The target is a BamD-like domain-containing outer membrane lipoprotein from Ignavibacteriota: MKKAATLLTLSLLLFSACNSNKDKELLESANAKANAKNYSEALKDYQKIIDDYSSSDNAAESYFAIAAMYHMYQIPNISNEESLKKAIGYYHKLYEEFPKNEKSSKALFMAAFIEANELKKIDDARKSYETFLKEYPNHELASQAKIELGNLGKTPEEILQNRTASK

The starting design is a 74-residue minibinder: MSEELKKKIKKLKKEILKLKKETNDPEIKILIKKLGKPGPVPQMALPRLLGPRAKEFTFKEVEEIAKEIEEIVK

Computed backbone of the complex, before any changes:
Amino acid sequence: MKKAATLLTLSLLLFSACNSNKDKELLESANAKANAKNYSEALKDYQKIIDDYSSSDNAAESYFAIAAMYHMYQIPNISNEESLKKAIGYYHKLYEEFPKNEKSSKALFMAAFIEANELKKIDDARKSYETFLKEYPNHELASQAKIELGNLGKTPEEILQNRTASK
Amino acid sequence: MSEELKKKIKKLKKEILKLKKETNDPEIKILIKKLGKPGPVPQMALPRLLGPRAKEFTFKEVEEIAKEIEEIVK
């Protein structure tokens, strides 16, 4: 019992120490592939970081990068709608798993924007914008989030009339 | 920024200005107004305006394009 518990604890420490630079190396490789527009291979490296280093800030970076590739329609053999659904999923996961990460507020806003404006998922967008304002009330995007929230469910003509009426 | 990207940006600026002047589509008008907003809003609006052409650009390139376009749509 004592020796087995000690050996397990030491193995966890050694595993953690051995892996401290590998997720960074994978992230650098994935970023280089994405910058070269080799998106399918970049996706594999980002996904490995998420799978194997799930609590790392490099996993947070990987969620954002995957979401961005899907947001830009850079992963082949899926429809634009399915690509946007995947982007939303990765943006939400970034916020959910890493709420204090610098990219998480931006990710939540980007998910809400897609939900509202691309997919017309008004209830989802409302929830996402409301969560953004609750969690990030002093963010530079807070005023824009309030505008987007107030415009949910309006037609484009209704939105333009409100802005044009003020002039 | 590469010379190729600069040429693409110059062409895209002309296309956006023409679209701003000529469009009757309220959704397009809203997207163009968003290109003049702060933070990541232009970066998110630009891919929707580009449609299928969005895949021609990395997300970082879209960020750079959005900064260059901000001045012409204010």

The site is mostly helical. The binder's helix 2 lies against target P156, I159 and L160, helix 3 crosses target F109, M110 and F113, and helices 4 and 5 reach target M72, Y73 and K37. All structures and binding outcomes here are predicted, not measured. Each round is compared with the baseline, the best design so far.

## Round 1

Q: Binder I30 packs against target P156, I159 and L160, and binder Q43 hydrogen-bonds to target K106. What happens to predicted binding with I30V+Q43K?

A: It deteriorates, so the baseline stays. V30 keeps all three partners, but K43 replaces the hydrogen bond with a positive charge near K106. Repulsion is a plausible cause, though the substitutions are not tested separately.

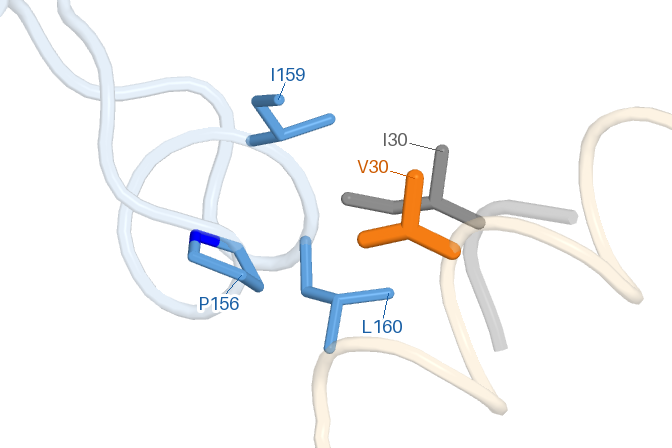
I30V beside target P156, I159 and L160, with the old side chain gray, the new one orange and target residues blue. These views use one predicted model apiece and draw its polar contacts as dashes; the discussion ignores those that don't recur across predictions.

## Round 2

Q: Binder I30 sits on that hydrophobic patch, while binder R48 hydrogen-bonds to target N117's backbone and salt-bridges to E118, close to K120. Does I30K+R48I strengthen predicted binding?

A: No, it stays about the same, and neither is kept. K30 retains only P156 and approaches K120, while I48 packs on N117 and E118. The contacts do not explain why these losses cost so little.

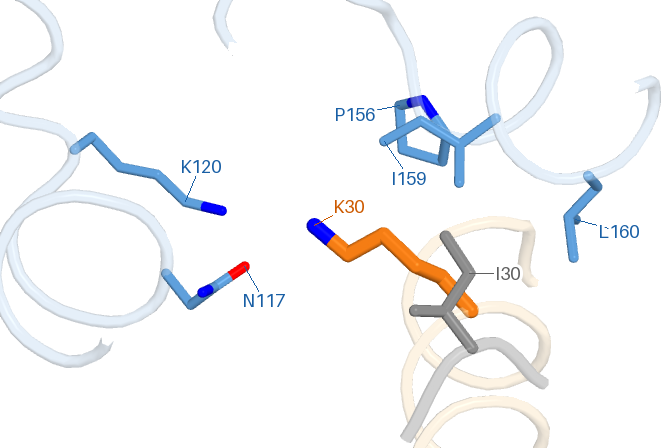
I30K with target N117, K120, P156, I159 and L160.

## Round 3

Q: Binder K55, in helix 4, rests against target Y73. Is predicted binding diminished in the K55Q variant?

A: No, it is about level, and the baseline stands. Q55 still touches Y73 and adds a hydrogen bond to its backbone. The positive charge appears dispensable.

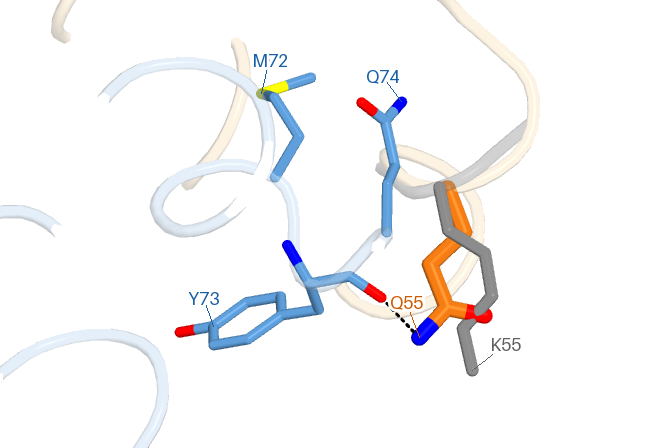
K55Q with target M72, Y73 and Q74.

## Round 4

Q: Binder E70, in helix 5, has no lasting target contact. What happens to binding with E70K?

A: It probably stays level, so E70 remains. The lysine finds no partner either, which may be why reversing the charge matters little.

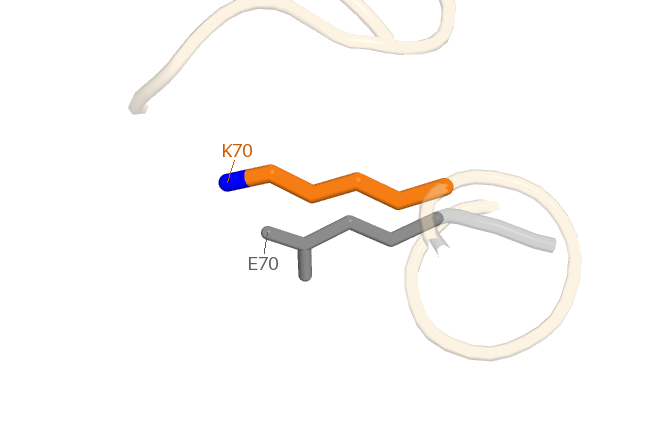
E70K, with no target residue near enough to draw.

## Round 5

Q: Return to binder K55, lying against target Y73. Does K55E strengthen predicted binding?

A: No, it gets much weaker, and the substitution is dropped. The variant cannot be placed on the target reliably. Since glutamine is tolerated, the negative charge is the suspect, though no contact shows why.

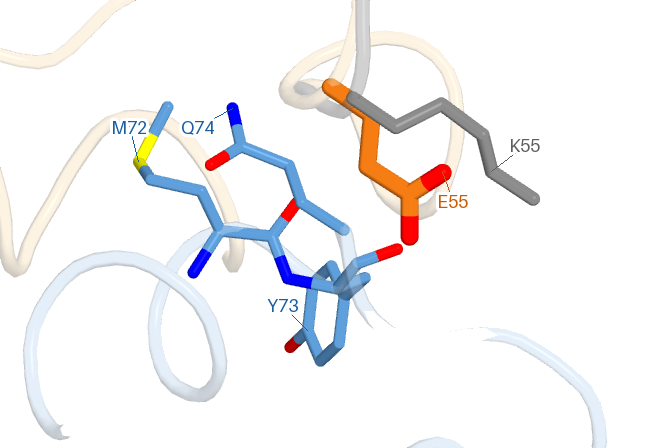
K55E, overlaid on the earlier design's pose, with target M72, Y73 and Q74.

## Round 6

Q: Binder M44, in helix 3, packs against target F109, M110 and F113. Is predicted binding diminished in the M44A variant?

A: No, it is enhanced, and M44A joins the baseline. Alanine gives up F109 but still touches M110 and F113. Perhaps methionine crowds this spot, and a small, helix-favoring residue lets helix 3 sit better.

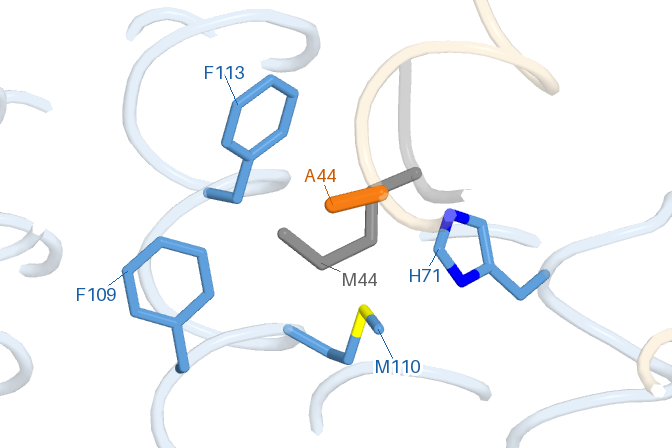
M44A with target H71, F109, M110 and F113.

## Round 7

Q: Binder Q43 hydrogen-bonds to target K106 and now also touches M110. What happens to binding with Q43E?

A: It probably improves, and Q43E is carried forward. E43 forms a salt bridge with K106. Charge pairing is the likely reason, consistent with the predicted decline when lysine occupies this position in round 1.

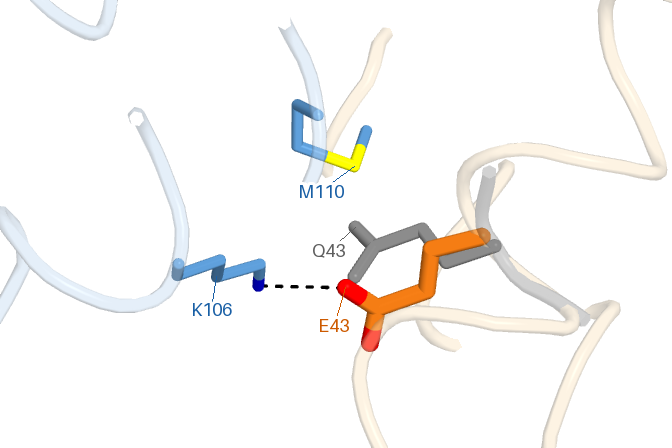
Q43E with target K106 and M110.

## Round 8

Q: Binder P47, in helix 3, touches target H71 and M72, and binder V62, in helix 5, also touches M72. Does P47M+V62I strengthen predicted binding?

A: Yes, and both enter the baseline. M47 keeps proline's partners and reaches M110, which binder A44 no longer touches. I62 stays on M72, and binder R48 regains its salt bridge with target E118. Larger nonpolar side chains may fill this surface better, and replacing proline may steady the helix, but neither substitution can be credited alone.

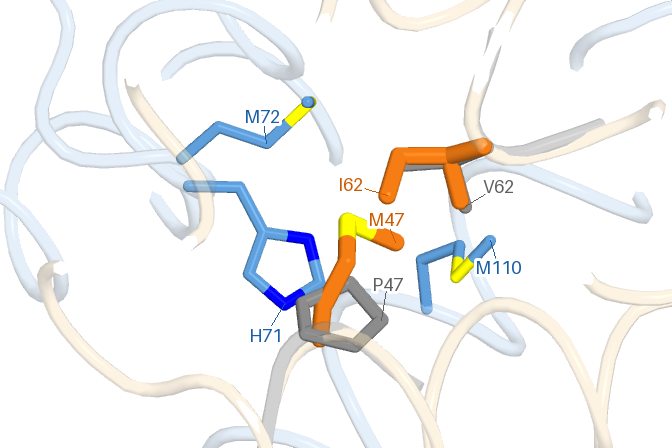
P47M+V62I with target H71, M72 and M110.

## Round 9

Q: Binder K33, in helix 2, leans on target L160. Is predicted binding diminished in the K33I variant?

A: No, it is essentially unchanged, and K33 stays. I33 touches target R163 instead, and binder P52 picks up target Y73. The exchange of contacts seems roughly even.

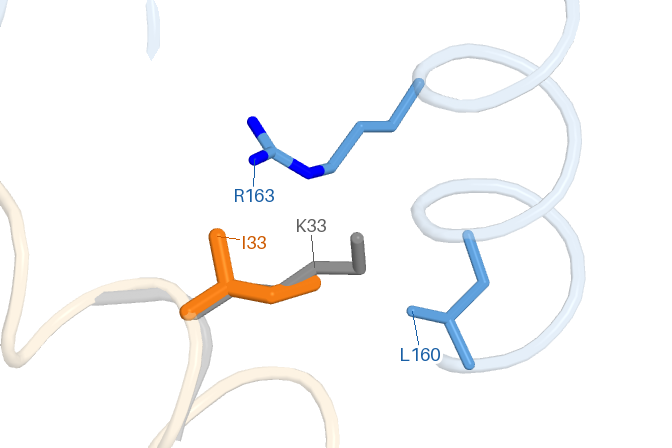
K33I with target L160 and R163.

## Round 10

Q: Binder N24 lies in a loop, with no consistent target contact. What happens to binding with N24D?

A: It probably stays level, leaving the baseline as it is. D24 also stays clear of the target, so its charge presumably has little to act on.

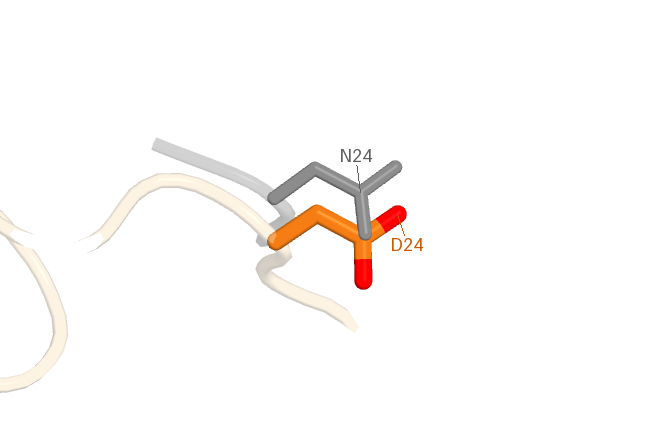
N24D, with no target residue close enough to show.

## Round 11

Q: Binder R48 hydrogen-bonds to target N117's backbone and pairs with E118. Does R48F strengthen predicted binding?

A: No, it stays about the same, and arginine is retained. F48 lies against target F113, N117 and E118. Nonpolar packing may make up for the lost polar bonds, as it might with isoleucine in round 2.

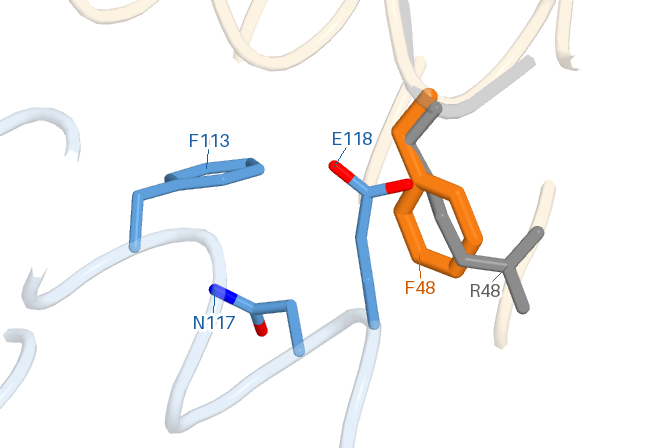
R48F with target F113, N117 and E118.

## Round 12

Q: Binder E61, in helix 5, forms a salt bridge with target K37. Is predicted binding diminished in the E61R variant?

A: Yes, sharply, so E61 stays. R61 makes no lasting target contact. The likely cost is losing the salt bridge while bringing a positive charge toward a lysine.

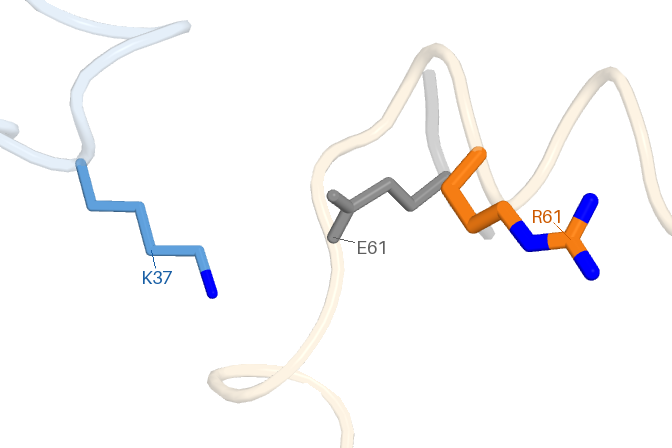
E61R with target K37.

## Round 13

Q: Binder A44 touches target F113, and binder E61 pairs with target K37. What happens to binding with A44S+E61I?

A: It probably deteriorates, and both are discarded. S44 still touches F113, but I61 has no steady partner, and binder M47 loses target M110. The missing salt bridge fits round 12, although a polar serine on a hydrophobic surface may contribute.

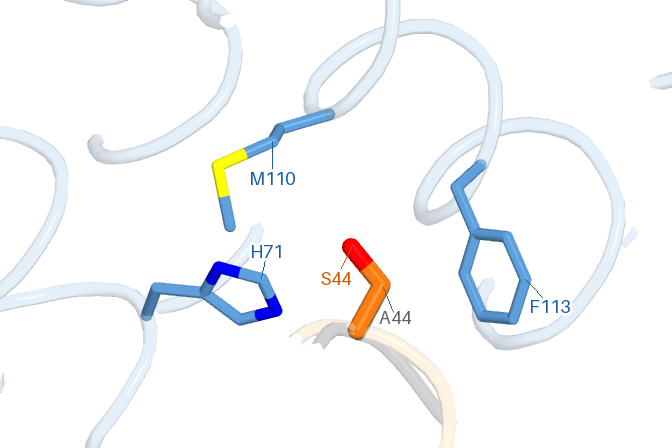
A44S with target H71, M110 and F113.

## Round 14

Q: Binder K29, in helix 2, rests on target L160. Does K29I strengthen predicted binding?

A: No, it is about the same, and the baseline holds. I29 touches the same leucine. Lysine's hydrocarbon stem may already supply the packing available here.

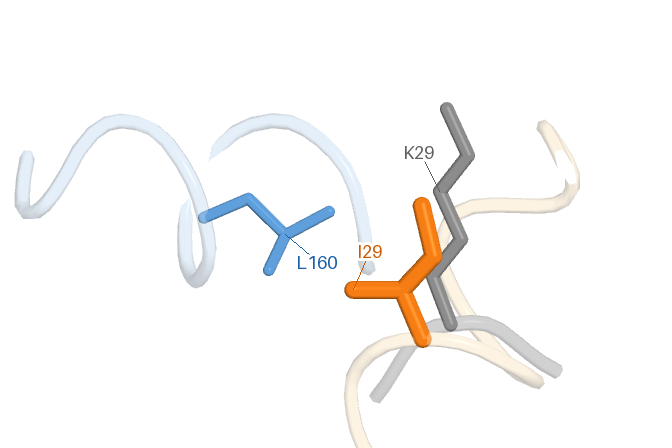
K29I with target L160.

## Round 15

Q: Binder K55 now touches target Q74 and makes a backbone-to-backbone hydrogen bond with target M72. Is predicted binding diminished in the K55S variant?

A: No, it holds about level, and K55 remains. Serine preserves both contacts. A backbone bond needs no long side chain, which may explain why both neutral replacements are tolerated.

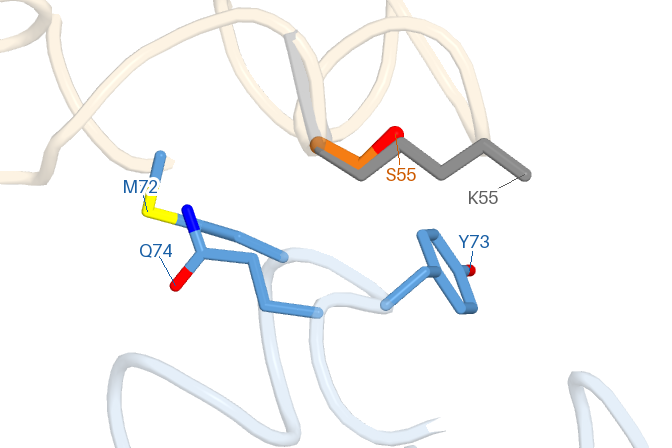
K55S with target M72, Y73 and Q74.

## Round 16

Q: Binder E56, in helix 4, has a backbone hydrogen bond with target K37. What happens to binding with E56W?

A: It probably stays level, and tryptophan is not adopted. The bond persists and the large ring gains no contact, suggesting that the side chain contributes little.

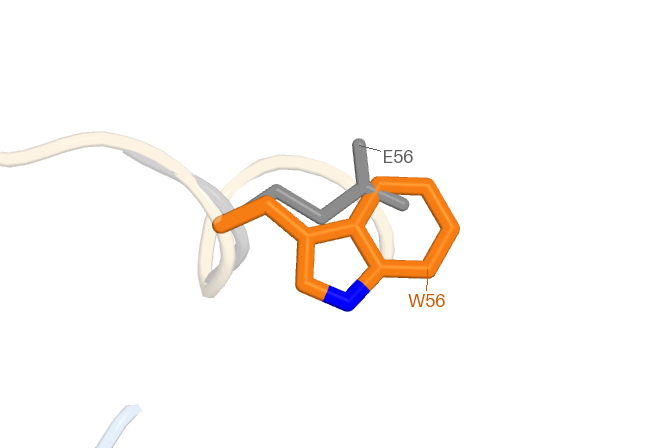
E56W, with no target residue near enough to draw.

## Round 17

Q: Binder A45, in helix 3, only grazes target F113. Does A45K strengthen predicted binding?

A: No, it gets weaker, so alanine stays. K45 packs on target F113, hydrogen-bonds to Q144 and salt-bridges to E148. However, binder K34 loses F113, and binder P40 loses target K106 and F109. The long side chain seems to gain its contacts by displacing its neighbors.

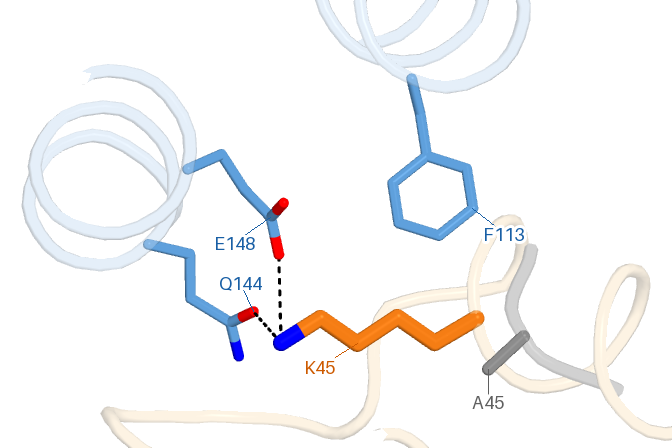
A45K with target F113, Q144 and E148.

## The overall best

The best design carries Q43E+M44A+P47M+V62I: MSEELKKKIKKLKKEILKLKKETNDPEIKILIKKLGKPGPVPEAALMRLLGPRAKEFTFKEIEEIAKEIEEIVK

It is predicted to bind far better than the starting design, with a confidently modelled interface.

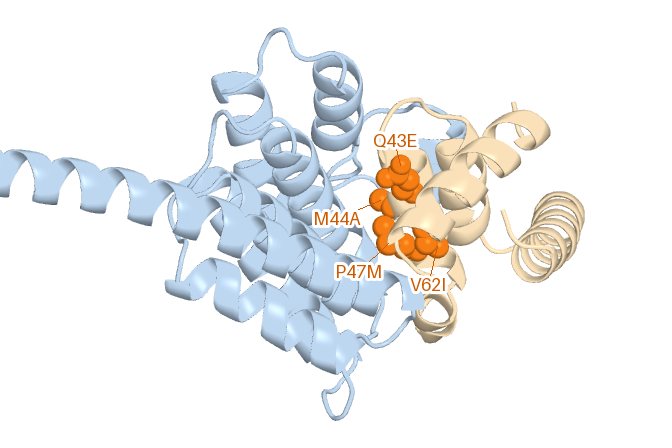
The final complex, with the target pale blue, the binder pale orange and side chains that differ from the start as orange spheres.

## What this target wants

The predictions favor nonpolar packing flanked by matched charges. Binder M47, F59 and I62 cover the surface around target M72 and M110, though F59 is never varied and the other two are tested only together. Beside target F113, alanine is preferred to methionine at binder position 44 and to lysine at 45. Glutamates are favored at binder positions 43 and 61, facing target K106 and K37.

Binder helix 2 covers target P156, I159 and L160, but no substitution tried there brings a predicted gain. Binder position 48 accepts arginine or phenylalanine, and 55 accepts lysine, glutamine or serine. The predictions argue against positive charges facing those two target lysines, glutamate at binder position 55, and added bulk in helix 3 that displaces existing packing.